# Side-chain replacements in a minibinder against MoaE

The target is molybdenum cofactor biosynthesis protein MoaE from Chloroflexota.

Target sequence: MIIITENIINIQEHINESNDSSSGSLLIFCGTTRDNNLGKSVDYLEYESYIDMAKLKLKEIADFSISKWGLNNLKIIHRIGKIEISEISLLIIASSPHRNESFRAIEYIVSELKKTVPIWKKEYYSDGESWIGSPDNPN

Starting binder sequence: QPPRYRWSKDMYFQKDREELELFLAHLRRRYESPDRTVDAVERDGVVRVEIRKNGRLVGEMSLRLN

Predicted structure:
Amino acid sequence: MIIITENIINIQEHINESNDSSSGSLLIFCGTTRDNNLGKSVDYLEYESYIDMAKLKLKEIADFSISKWGLNNLKIIHRIGKIEISEISLLIIASSPHRNESFRAIEYIVSELKKTVPIWKKEYYSDGESWIGSPDNPN
Amino acid sequence: QPPRYRWSKDMYFQKDREELELFLAHLRRRYESPDRTVDAVERDGVVRVEIRKNGRLVGEMSLRLN
């Protein structure tokens, strides 16, 4: 299941829906927002997407991953729009008979998502260090 | 004054020139305005895109064919 949403991701709801009796593993990857990048303080992120193309690319990645590693369940949820520091932007949940398949699948999905899926982030920086990261002087 | 944001991204299109062109057209529609330009230059199978606001670089992408 592929979801691109502006809503806060409900991790527990997706976990509850994803396991089954034939799976020996359930793996969860959370992409989170850091408060800095390249030595600069980051106030928040805004994710943008070419949504129609992003959905097609994510489906291709998901279908390949399910086939190659024999996954029982796969969810890929990406949040777009404004995202605050430490919020989750990406949730991947994979289940498989044995854990190695889910590990390999998640590594592949994250790598391909970053390379081929048209979702990108704009990092909004604080006003620099003029008052130790204060926004007193926004420009 | 520097802009409050900046971004960069590399994108891979797996020999799909049409898809690359669709994406570039999307970037132009999204970012071109009276104060923003989208410049694209192709060299060695890579389309380098630079997005500038009032002459300052605010975003960049490399659009790569396989």

All structures and binding effects here are model predictions, and experiments might show something different.

## Y5M and R6M

The starting binder is the first baseline, and a variant with Y5M and R6M in its first strand ranks level with it. M5 lies against target K122 and Y124, as the tyrosine does. M6 gains a backbone hydrogen bond with target E123 and contacts with Y125 and W131, while binder P3 meets target Y124. These additions bring no predicted advantage, and neither replacement is kept.

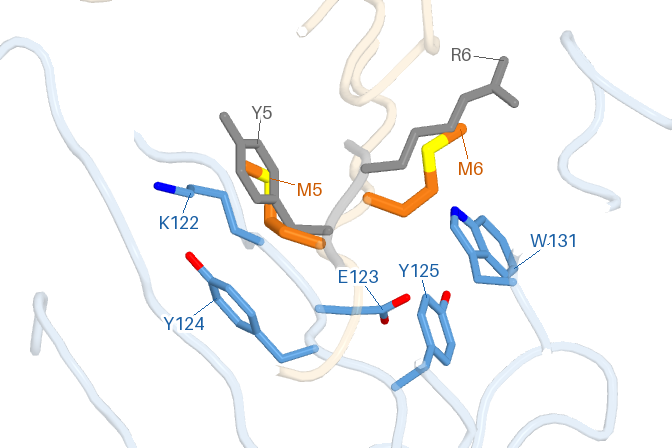
Y5M and R6M near target K122, E123, Y124, Y125 and W131, with old side chains gray, new ones orange and target residues blue. These views use one predicted model apiece and draw its polar contacts as dashes; the text goes by what most predictions agree on, which may be fewer bonds.

## R4V

The loop replacement R4V leaves predicted binding unchanged. Valine adds a contact with target G128 and retains the hydrogen bond to Y125, which uses only backbone atoms. The baseline keeps R4.

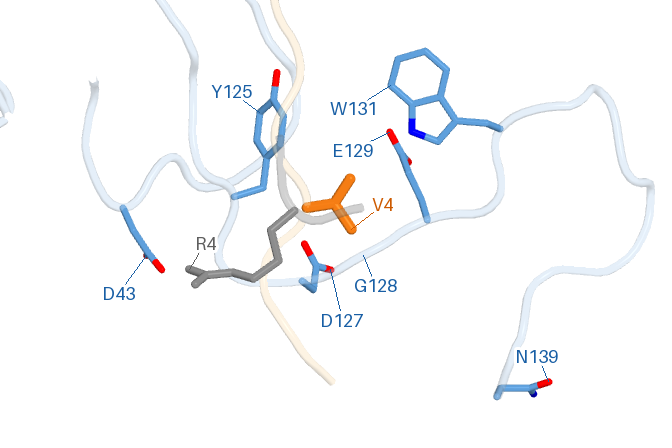
R4V beside target D43, Y125, D127 and G128.

## M11R

M11R, in the first strand, is predicted to impair binding. Methionine rests against target T116, V117 and P118, whereas arginine only grazes K114 and K115. The binder shifts toward target W131 and I132, and its K9 and Y12 lose hydrogen bonds to target I119 and K115. A charge seems poorly suited to this largely nonpolar patch, and M11 stays.

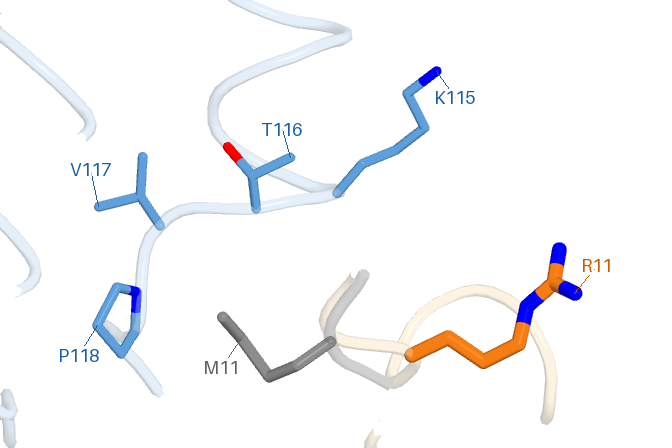
M11R with target K115, T116, V117 and P118.

## L22Y

The L22Y variant scores below the baseline and is set aside. This helix position is peripheral: leucine brushes target Y50 and M53, and tyrosine only Y50. Such faint contacts do not explain the decline.

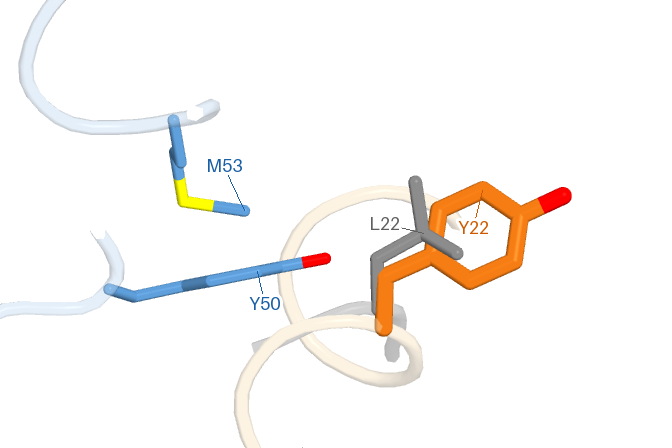
L22Y near target Y50 and M53.

## Y31N

With Y31N in its helix, the binder is predicted to bind more weakly. Tyrosine hydrogen-bonds to target E48 and W120. Asparagine is also polar but is probably too short to reach them, and it makes no lasting target contact. Although binder R30 gains packing against target E48, the baseline stands.

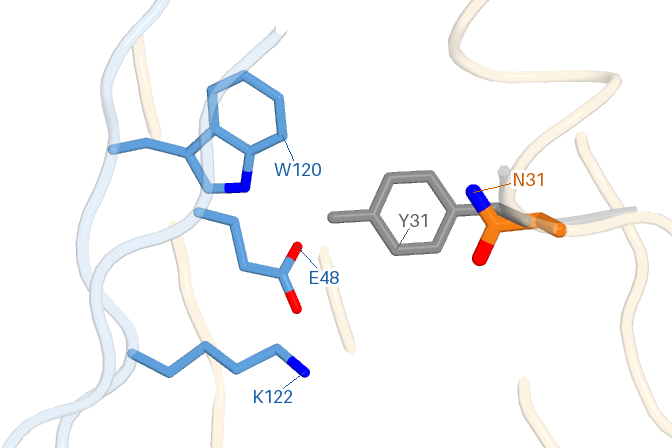
Y31N with target E48, W120 and K122.

## E19A

The helix replacement E19A ranks better and becomes the baseline. Glutamate lies against target M53 and K57 and forms a salt bridge with the lysine, while alanine merely skims M53. Binder M11 also loses contact with target T116 and V117. The contacts alone do not explain the gain, though a surface salt bridge may fail to repay the cost of stripping water from a carboxylate beside methionine.

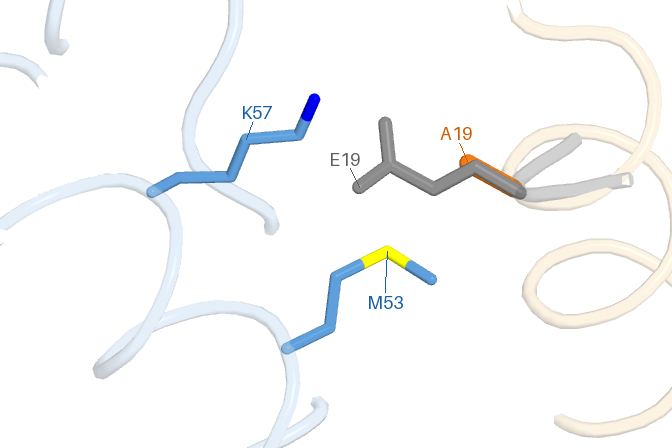
E19A opposite target M53 and K57.

## H26F

H26F scores about the same as the new baseline and is not adopted. From the helix, histidine contacts target Y50, and phenylalanine also reaches S49 and W120. Binder Q14 gains a hydrogen bond to target K57. A broader interface need not rank higher.

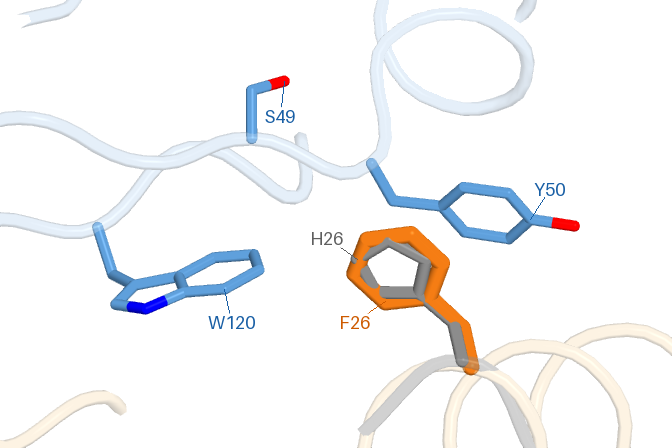
H26F beside target S49, Y50 and W120.

## Y12E

No appreciable change in affinity is expected from Y12E. Either residue at this first-strand position lies against target K115 and shares a backbone hydrogen bond with it, suggesting that the main chain matters most here. Y12 stays.

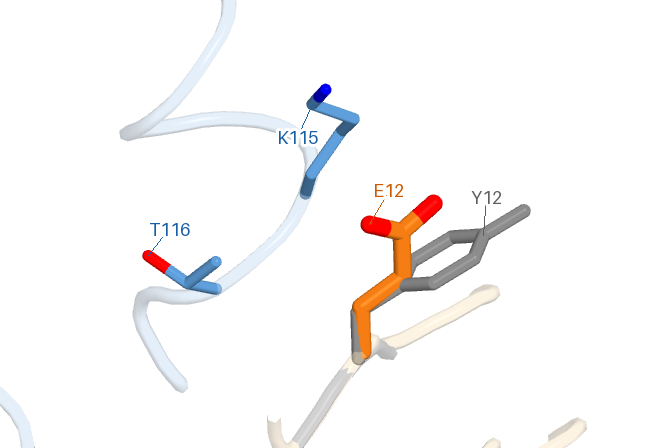
Y12E near target K115 and T116.

## R4V and K53R

Together, R4V and K53R rank alongside the baseline. Here binder R4 forms a salt bridge with target D43, hydrogen-bonds to Y125 and touches G128, whereas valine makes only glancing contacts. Binder position 53, in the third strand, has no persistent target partner with either residue. The loop interactions appear dispensable, and neither replacement is carried forward.

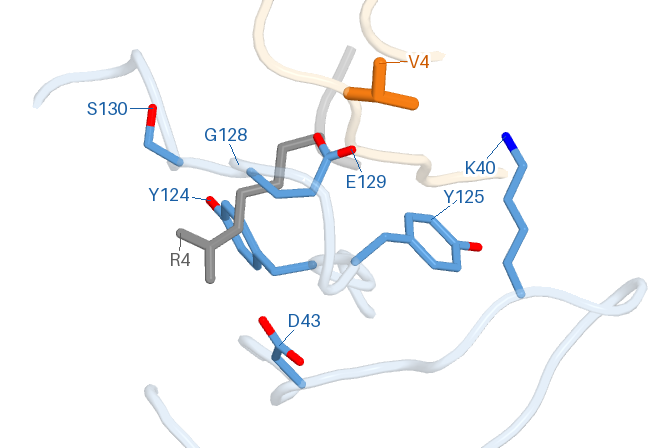
R4V among target D43, Y125, G128 and E129.

## M11L and R56F

The combination of M11L and R56F is predicted to improve binding, and both enter the baseline. Where M11 contacts only target P118, leucine covers T116, V117 and P118. Binder Q14 also gains a hydrogen bond to target K57. Position 56, in the binder's fourth strand, has no stable target contact before or after. Leucine's nonpolar fit is a plausible cause, but the pair does not separate the two effects.

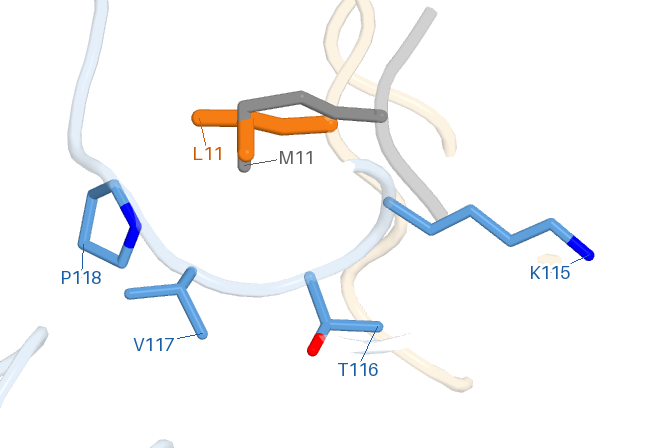
M11L against target T116, V117 and P118.

## H26F and F56W

Combining H26F with F56W makes little difference to the ranking. F26 again adds target S49 and W120 to its Y50 contact, and the larger W56 reaches target I132. The extra aromatic contact earns no evident reward, so H26 and F56 remain.

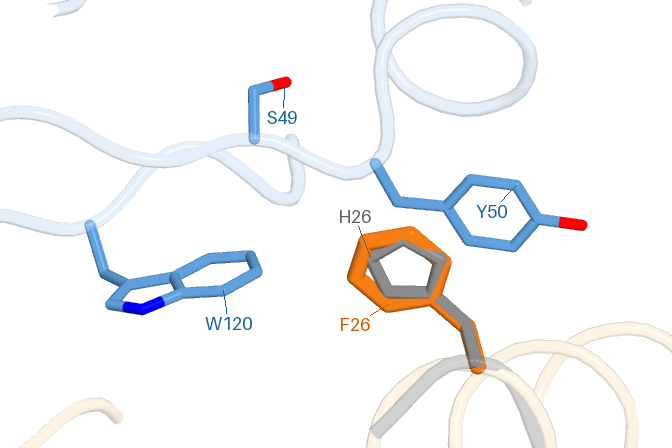
H26F with target S49, Y50 and W120.

## P3V

P3V is predicted to be neutral and is not retained. In the binder's opening loop, proline grazes target W131, and valine brushes G128 and E129 as well. Neither appears engaged enough to matter.

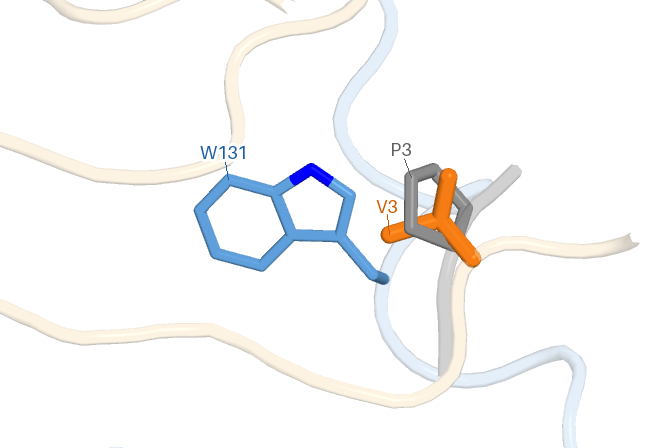
P3V near target W131.

## Y31I

The Y31I variant scores on a par with the baseline. Isoleucine gives up the hydrogen bonds to target E48 and W120, and binder W7 and F23 lose some packing. However, W7 now hydrogen-bonds to target E48, and binder S8 pairs with the backbone of target K121. This rearrangement may provide compensation that Y31N lacks, although the two variants have different baselines. Y31 stays.

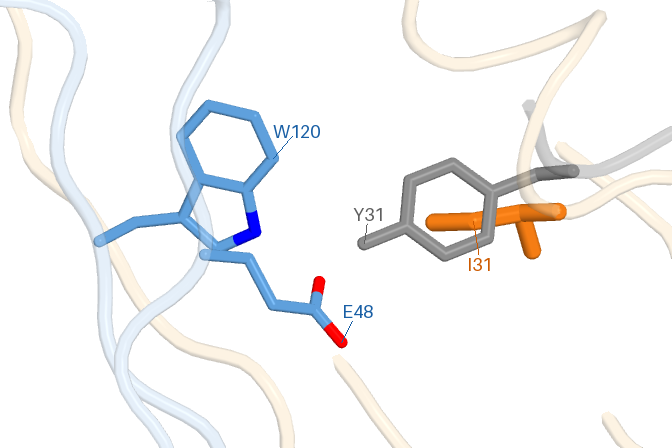
Y31I beside target E48 and W120.

## H26F

Made alone on the current baseline, H26F ranks about the same. Phenylalanine contacts target W120 in addition to Y50. Histidine's smaller ring appears sufficient and is kept.

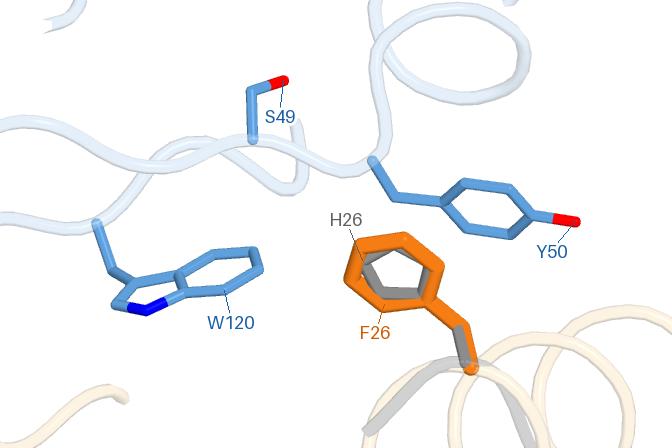
H26F facing target S49, Y50 and W120.

## A19I

A19I is expected to reduce affinity, so alanine remains. Isoleucine presses against target M53, which alanine scarcely reaches. Since both charged glutamate and nonpolar isoleucine rank below alanine, small size or alanine's strong helix preference may matter more than contact.

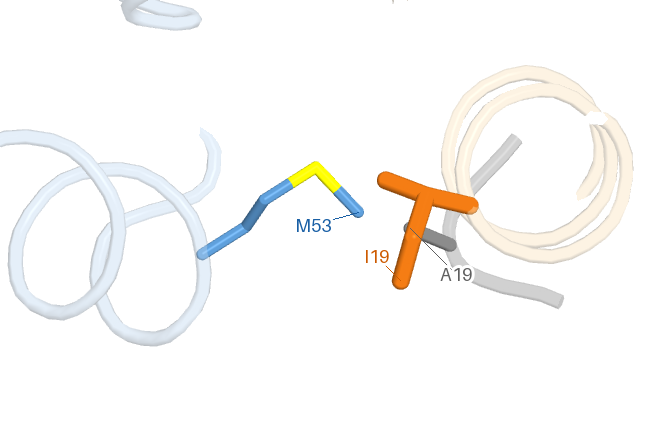
A19I next to target M53.

## W7F

With W7F in the first strand, the binder is predicted to bind more tightly, and this variant becomes the baseline. Both rings sit against target W120 and K122, so the contacts offer no clear explanation. The smaller ring may fit more easily beside the target's tryptophan and the hydrocarbon portion of its lysine.

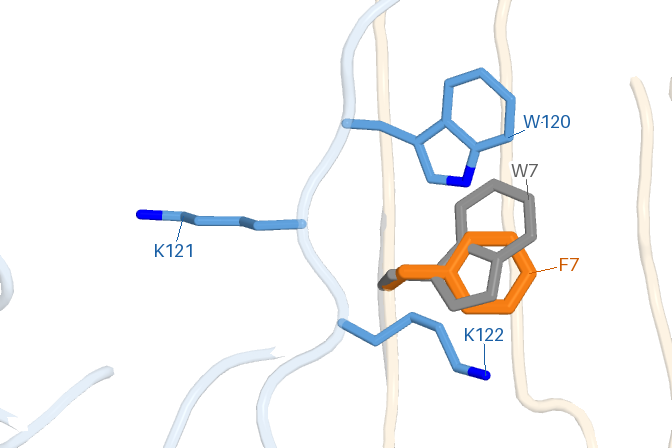
W7F with target W120, K121 and K122.

## L27I

L27I neither improves nor impairs predicted binding. The two isomers both contact target W120 from the helix and presumably offer similar nonpolar surfaces. The baseline keeps leucine.

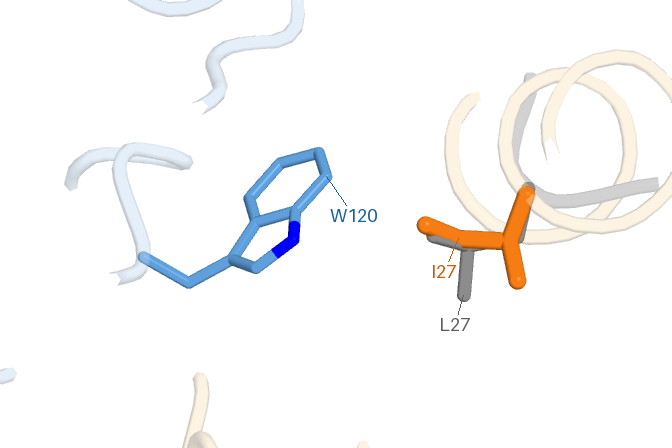
L27I beside target W120.

## L11R

L11R ranks far worse than the baseline and is discarded. Arginine loses leucine's contact with target T116, keeps V117 and P118, and hydrogen-bonds to the backbones of K114, V117 and I119. Elsewhere, binder P3 engages target W131, and binder R4 loses a salt bridge with target D127. The new bonds probably cannot offset placing a charge on a nonpolar patch, consistent with M11R.

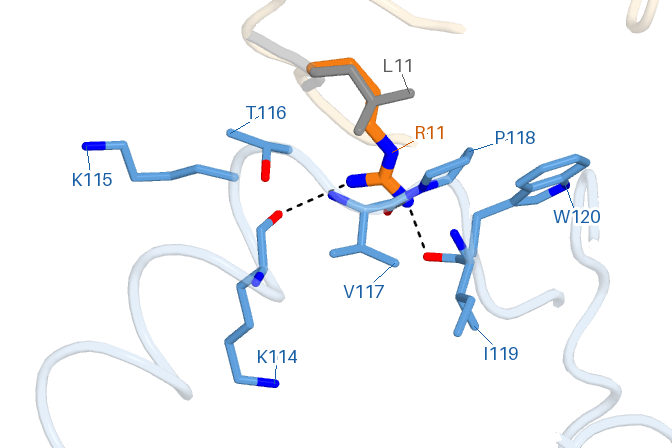
L11R among target K114, T116, V117, P118 and I119.

## The final design and what the target favors

The best design carries W7F, M11L, E19A and R56F. It ranks far better than the start, and its interface is predicted with confidence.

Final binder sequence: QPPRYRFSKDLYFQKDREALELFLAHLRRRYESPDRTVDAVERDGVVRVEIRKNGFLVGEMSLRLN

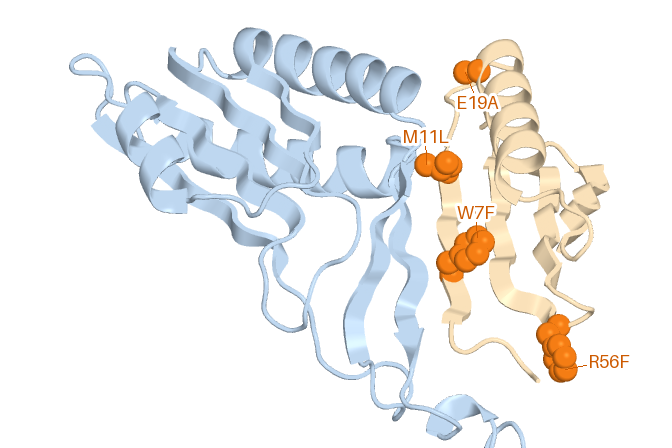
The final complex, with the target pale blue, the binder pale orange and side chains that differ from the start as orange spheres.

The predictions favor a binder that surrounds target W120 and P118 with nonpolar surface. Binder F7, F23, L27, M61 and the chain of K9 meet target W120, while binder L11 covers target T116 through P118. Phenylalanine is preferred to tryptophan at position 7, position 11 favors a hydrophobic residue, and position 27 accepts leucine or isoleucine. At position 26, either histidine or phenylalanine serves against target Y50.

Around this core, binder R4, R6 and Y12 form backbone hydrogen bonds with target Y125, E123 and K115, respectively, and these positions tolerate the other side chains tried. Binder K9 bonds to the target backbone at K114 and I119, and binder Y31 bonds to target E48 and W120, although isoleucine is tolerated in its place. Alanine is favored at binder position 19, facing target M53.

In the binder, the predictions argue against arginine at 11, glutamate or isoleucine at 19, tyrosine at 22 and asparagine at 31. They give little reward for extra contacts at the edge of the interface.